# Reading an antibody interface with a rhodanese domain

The target is a rhodanese domain-containing protein from Neopterygii: MASTDNVITYDELKALLQKSSSLVIDVRNKEEVEKGAIPGTIHIPVHTVEAELNLDPAAFQAKYGVRKPALDAPDLIFHCQMGRRGGDATTKARGLGFQNARNYAGGYKEWSEKEGK

The starting binder is an antibody Fv: VH: QVQLVQSGAEVKKPGASVKVSCKASGYTFTSYDMNWMRQAPGQGLEWMGWILTESGSATYADKFQGRVTFTLDTSISTAYMELSRLRSDDTAVYYCARADPGDGYGLDYWGQGTLVTVSS VL: DVVMTQSPLSLPVTLGQPASISCRSSQSLASSGIKSFLHWYLQKPGQSPQLLIYLISKRASGVPDRFSGSGSGTDFTLKISRVEAEDVGVYYCMQPNIDSDTFGQGTKLEIK

HC and LC mark the binder's heavy and light chains, and residues with neither tag belong to the target. Numbering runs sequentially along each chain. Every structure and outcome here is a computed prediction, untested by experiment.

The site centres on target loop residues Q81, M82 and G83 and the helical residues R84, R85, D88 and K92. In the starting model, R84 lies against HC W50, HC L52 and HC Y105, hydrogen-bonds to the backbone of LC N97 and forms a salt bridge with LC D101. HC CDR2 also reaches V46, R85, D88 and K92.

Each design is built on, and compared with, the best one so far, which we call the template.

## 1. What happens with HC G to L at position 102 and LC D to Y at position 99?

The modelled interface improves, and this design becomes the template. In HC CDR3, the glycine only grazes M82 and K109, whereas leucine packs against Q81. In LC CDR3, the aspartate's faint contact with M1 and S3 gives way to the tyrosine's faint contact with T4 and V7. LC I34 also settles against V7. Added nonpolar surface plausibly helps, but neither substitution can take the credit alone.

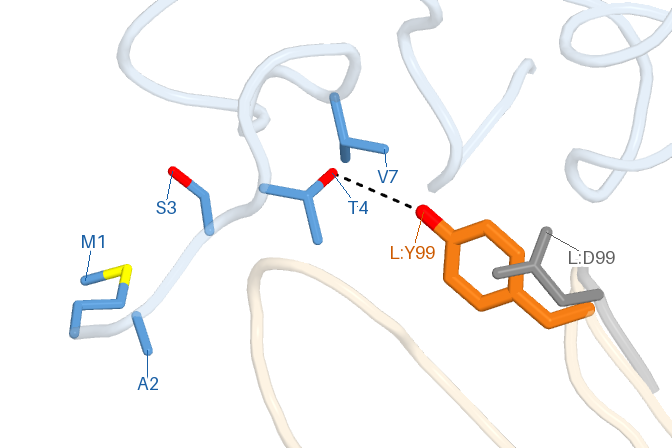
LC D to Y at position 99, with the old side chain in gray, the new one in orange and target residues, including S3, T4 and V7, in blue. Each close-up shows one of several predicted models, with close polar atoms joined by dashes; the description keeps to bonds found in a majority of the models.

## 2. How does HC P to D at position 101 fare?

The modelled interface holds steady, and the template stays. This CDR3 proline brushes Q81 and M82. Aspartate makes a salt bridge with R85 but also sits close to the negatively charged E32, so attraction and repulsion may cancel.

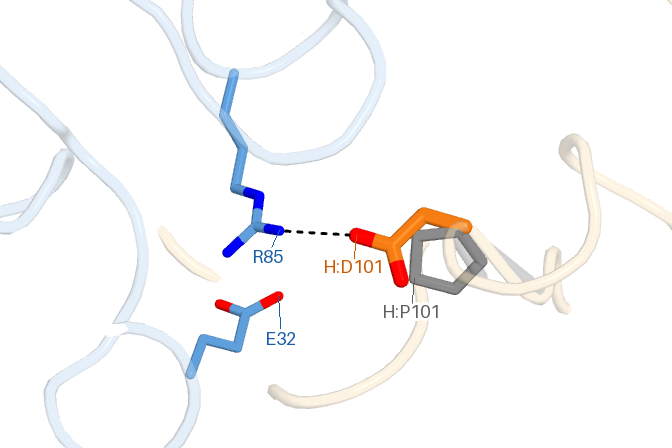
HC P to D at position 101, with target E32 and R85.

## 3. What does LC G to S at position 33 do?

It leaves the modelled interface about level and is not kept. Glycine and serine both skim V7, T9 and A105 from CDR1, so the added hydroxyl seems to find little to do. Elsewhere, HC Y105 loses a hydrogen bond to the G83 backbone at no evident cost.

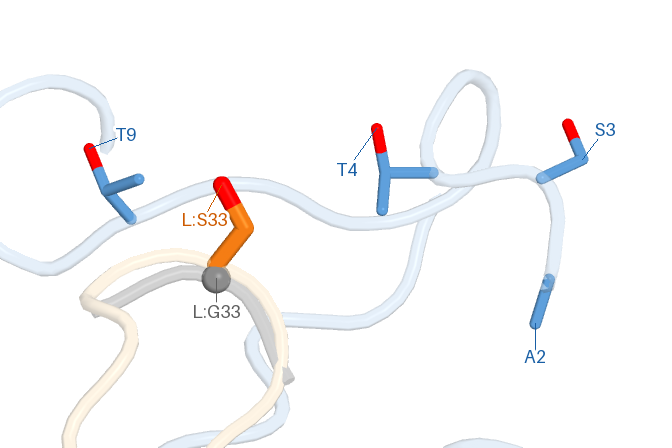
LC G to S at position 33, with target A2, S3, T4 and T9.

## 4. What about LC D to I at position 101?

The modelled interface deteriorates sharply, so the template keeps its aspartate. That CDR3 residue forms a salt bridge with R84, and with isoleucine the binder can no longer be placed reliably on the target. The likely reason is that a hydrocarbon side chain cannot balance the charge of an arginine surrounded by binder residues.

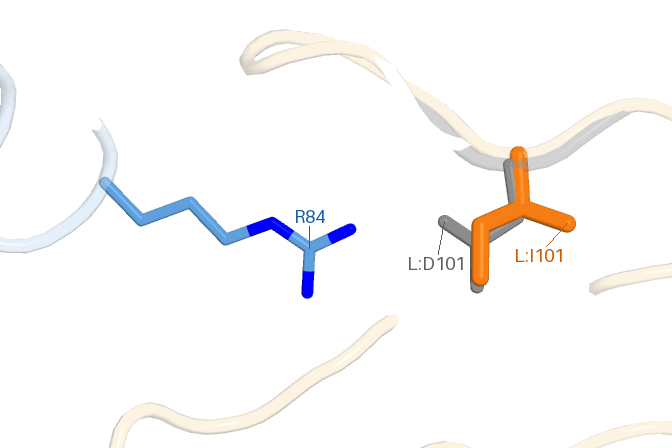
LC D to I at position 101, with target R84.

## 5. Where does HC S to E at position 55 lead?

To a large deterioration of the modelled interface, and the substitution is dropped. The CDR2 serine rests against V46 and hydrogen-bonds to D88. The glutamate design yields no trustworthy arrangement to inspect, but a longer, negative side chain would probably crowd this spot and repel D88.

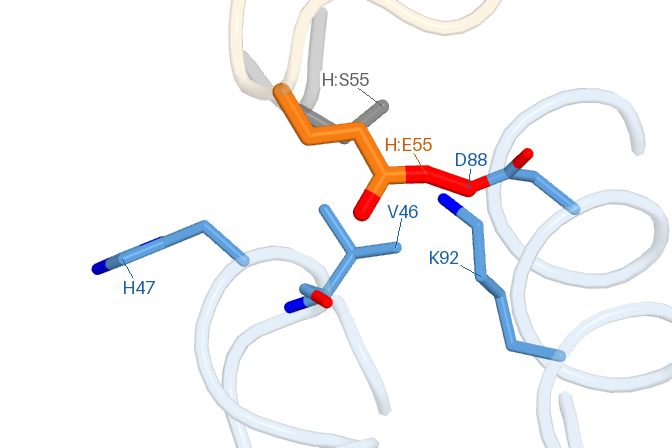
HC S to E at position 55, with target V46, H47, D88 and K92.

## 6. What comes of HC L to F at position 52 with LC I to V at position 98?

The modelled interface deteriorates, and neither is retained. In HC CDR2, phenylalanine lies against R84 and D88, as leucine does. In LC CDR3, isoleucine reaches G83 and A105, while the shorter valine keeps only G83.

LC K35 picks up packing with A105, but HC S55 loses its packing with V46, as does LC I34 with V7. This suggests a small shift in the overall fit, which either substitution could cause.

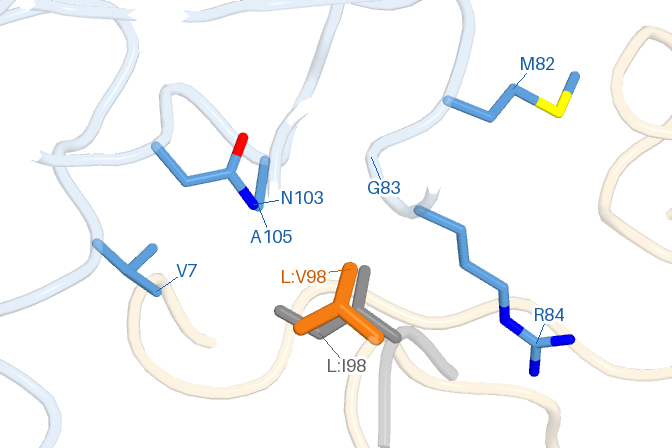
LC I to V at position 98, with target residues including G83, R84 and A105.

## 7. How do LC P to S at position 96 and LC D to I at position 101 fare together?

The modelled interface deteriorates severely, leaving the template unchanged. The CDR3 proline has only glancing contact with R84, while the aspartate pairs with its charge. With both replaced, the prediction finds no dependable docking. Design 4 shows that the isoleucine is enough for such a loss. Serine does not rescue it, and its own effect is unknown.

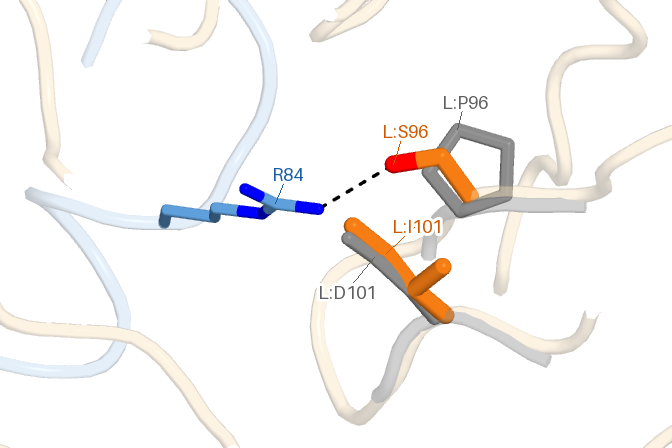
LC P to S at position 96 and LC D to I at position 101, with target R84.

## 8. What follows from HC L to F at position 52 and HC Y to H at position 105?

The modelled interface deteriorates, and the pair is set aside. Phenylalanine again keeps the packing with R84 and D88. In CDR3, histidine preserves the tyrosine's packing against M82 and R84 but lacks its hydrogen bonds to the backbone of M82, G83 and R84, perhaps because it is shorter.

The salt bridge from HC E54 to R85 also disappears, along with the packing of HC S55 against V46. That last loss echoes design 6 and casts suspicion on the shared phenylalanine, though neither design isolates it.

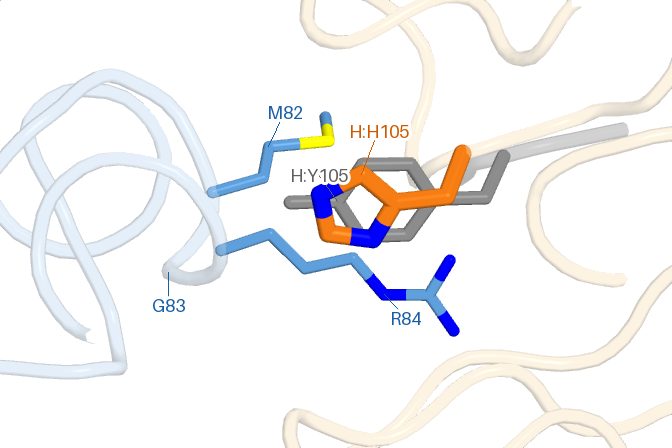
HC Y to H at position 105, with target M82, G83 and R84.

## 9. What is the effect of HC S to T at position 57?

The modelled interface is essentially unchanged, so serine stays. Both residues offer a hydroxyl from CDR2 and hydrogen-bond to D88 and K92. Threonine adds packing against D88 without a clear benefit, suggesting that the hydroxyl is the useful part.

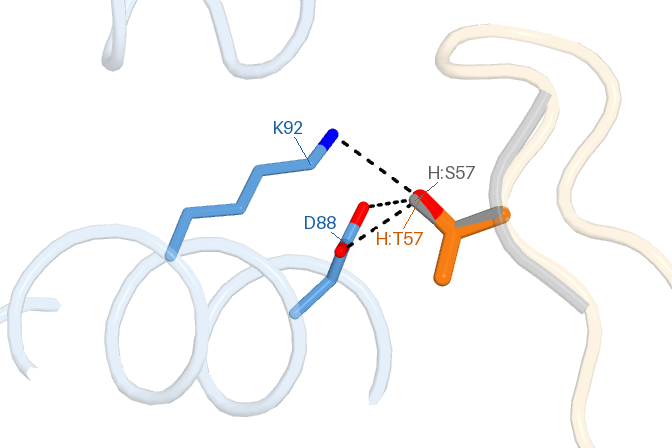
HC S to T at position 57, with target D88 and K92.

## 10. How does HC E to H at position 54 play out?

The modelled interface deteriorates steeply, and glutamate remains in the template. This CDR2 residue leans on V46 and forms a salt bridge with R85. With histidine, the binder's placement becomes uncertain. A mostly neutral ring is presumably a poor stand-in for a flexible acid beside an arginine.

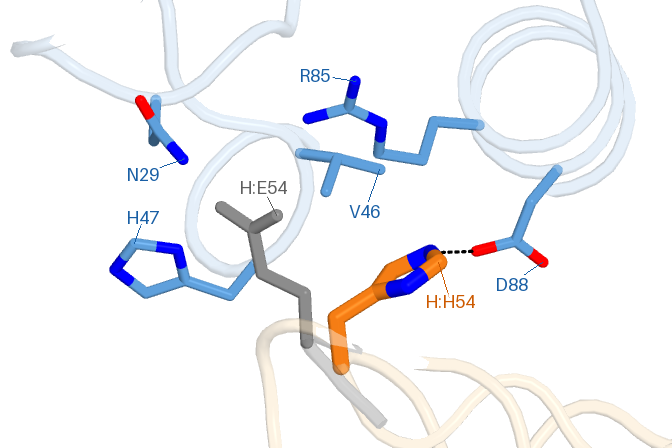
HC E to H at position 54, with target residues including V46, H47 and R85.

## 11. What happens with HC G to E at position 106?

Here the modelled interface improves, and the substitution joins the template. Neither glycine nor glutamate makes a consistent target contact from this CDR3 position, and HC Y105 loses its hydrogen bond to the G83 backbone. The contacts do not explain the gain. Replacing a flexible glycine might steady the loop, but that is conjecture.

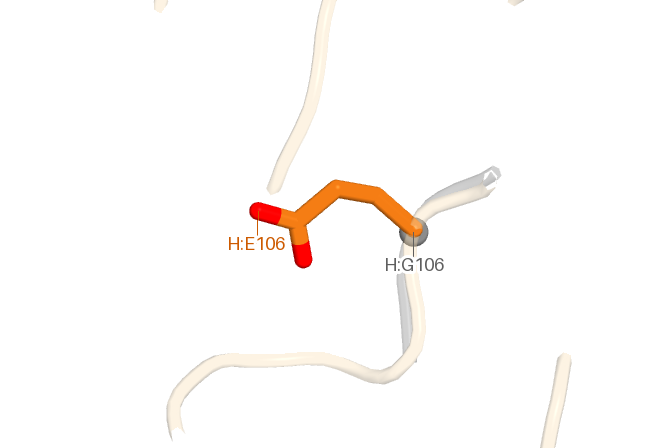
HC G to E at position 106, with no target residue near enough to show.

## 12. What about HC P to I at position 101?

The modelled interface improves, and isoleucine is carried forward. Like proline, it touches Q81 and M82 only lightly, now grazing R85 as well. The clearer changes involve its CDR3 neighbours: HC L102 gains a backbone hydrogen bond to Q81, and HC D103 gains a salt bridge with K109.

Isoleucine may let the loop sit more favorably. Simply removing proline may not be enough, since aspartate brings no gain on the earlier template in design 2.

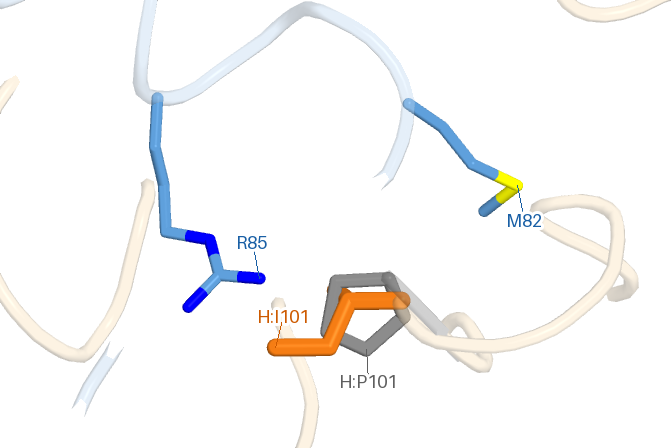
HC P to I at position 101, with target M82 and R85.

## 13. What do LC Y to R at position 99 and LC D to P at position 101 bring?

They bring a major deterioration of the modelled interface, and both are discarded. In the template's LC CDR3, the tyrosine now hydrogen-bonds to the S3 backbone and the aspartate pairs with R84. The new design gives no credible complex. Losing the acid fits designs 4 and 7, although the added positive charge or proline's rigid backbone could contribute.

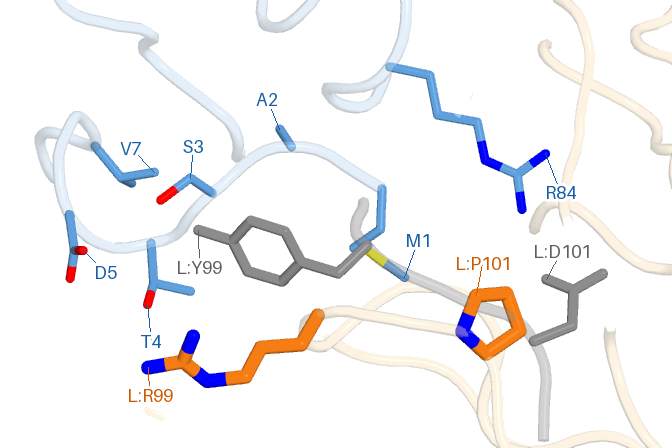
LC Y to R at position 99 and LC D to P at position 101, with target residues including S3, T4 and R84.

## 14. How does HC G to F at position 104 turn out?

The modelled interface deteriorates greatly, so glycine stays. It makes only slight contact with M82, whereas phenylalanine packs against K109. However, HC L102 loses its backbone hydrogen bond to Q81, LC I34 its packing with T4, and LC Y99 its hydrogen bond to the S3 backbone. A bulky ring in HC CDR3 seems to gain a local contact by disturbing the fit of both chains.

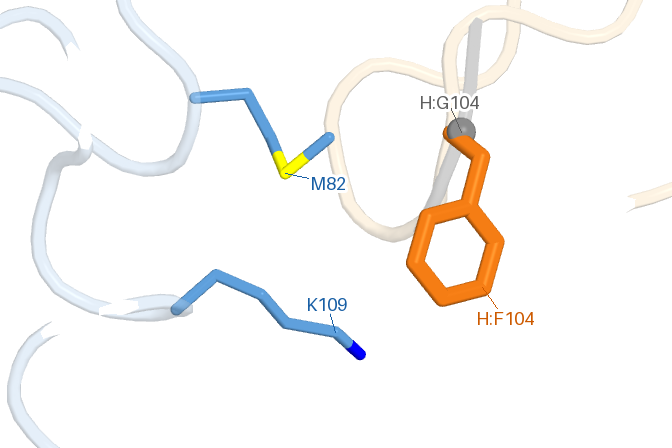
HC G to F at position 104, with target M82 and K109.

## 15. What comes of LC F to D at position 37 with LC Y to M at position 99?

The modelled interface comes out about even, and the template stands. In CDR1, phenylalanine's packing against M82 gives way to aspartate's marginal contact with K109. In CDR3, methionine lacks the tyrosine's hydrogen bond to S3 and merely brushes T4. Meanwhile, HC D103 gains a backbone hydrogen bond to K109 and LC K35 gains a salt bridge with E110, which may offset the losses.

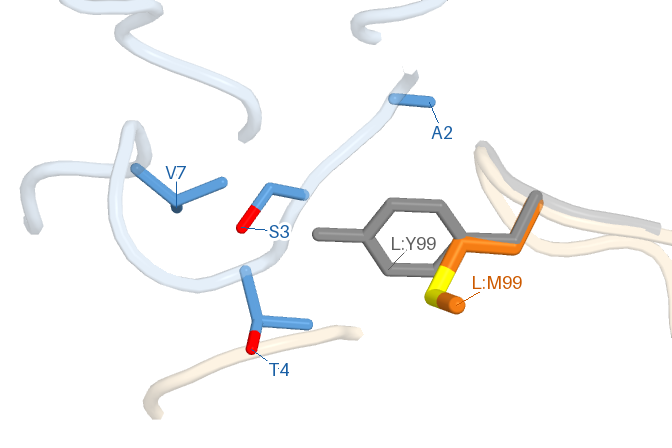
LC Y to M at position 99, with target A2, S3, T4 and V7.

## 16. What does HC L to D at position 52 do?

The modelled interface deteriorates drastically, and leucine is retained. In the template it lies against R84, R85 and D88, while the aspartate design has no convincing position on the target. An acid might look attractive near arginines, but it probably sacrifices nonpolar packing along their side chains and repels D88.

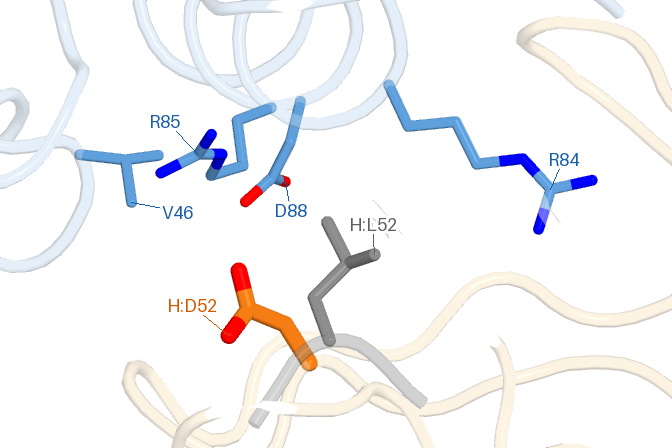
HC L to D at position 52, with target V46, R84, R85 and D88.

## Which design leads the series?

Design 12 ranks best overall: VH: QVQLVQSGAEVKKPGASVKVSCKASGYTFTSYDMNWMRQAPGQGLEWMGWILTESGSATYADKFQGRVTFTLDTSISTAYMELSRLRSDDTAVYYCARADILDGYELDYWGQGTLVTVSS VL: DVVMTQSPLSLPVTLGQPASISCRSSQSLASSGIKSFLHWYLQKPGQSPQLLIYLISKRASGVPDRFSGSGSGTDFTLKISRVEAEDVGVYYCMQPNIYSDTFGQGTKLEIK

It carries HC P to I at position 101, HC G to L at position 102, HC G to E at position 106 and LC D to Y at position 99. Its modelled interface improves greatly on the start and is predicted with confidence.

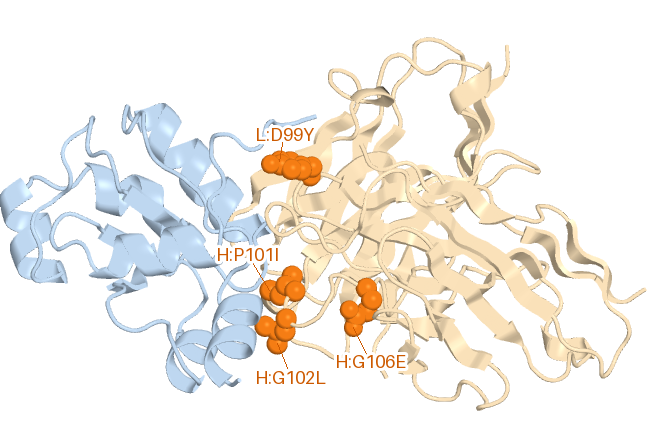
The whole final complex, with the target in pale blue, the binder in pale orange and side chains that differ from the start as orange spheres.

## What does this target want from a binder?

The predictions favor acidic partners for the central arginines: LC D101 for R84 and HC E54 for R85. Around R84, the preferred models place nonpolar and aromatic surface from HC W50, HC L52 and HC Y105, with the tyrosine also hydrogen-bonding to the target backbone. Near D88 they favor small hydroxyl residues, serine at HC 55 and serine or threonine at HC 57.

In HC CDR3, the favored combination is isoleucine at 101, leucine at 102 against Q81, glycine at 104 and glutamate at 106, with HC D103 reaching K109. LC I98 covers G83 and A105. There appears to be more latitude at LC 33, and at LC 37 and LC 99 when changed together.

The predictions argue against removing either arginine's acidic partner, putting an acid near D88 at HC 52 or HC 55, or placing a bulky ring at HC 104. Phenylalanine at HC 52, histidine at HC 105 and valine at LC 98 also merit caution, though that evidence comes only from paired substitutions.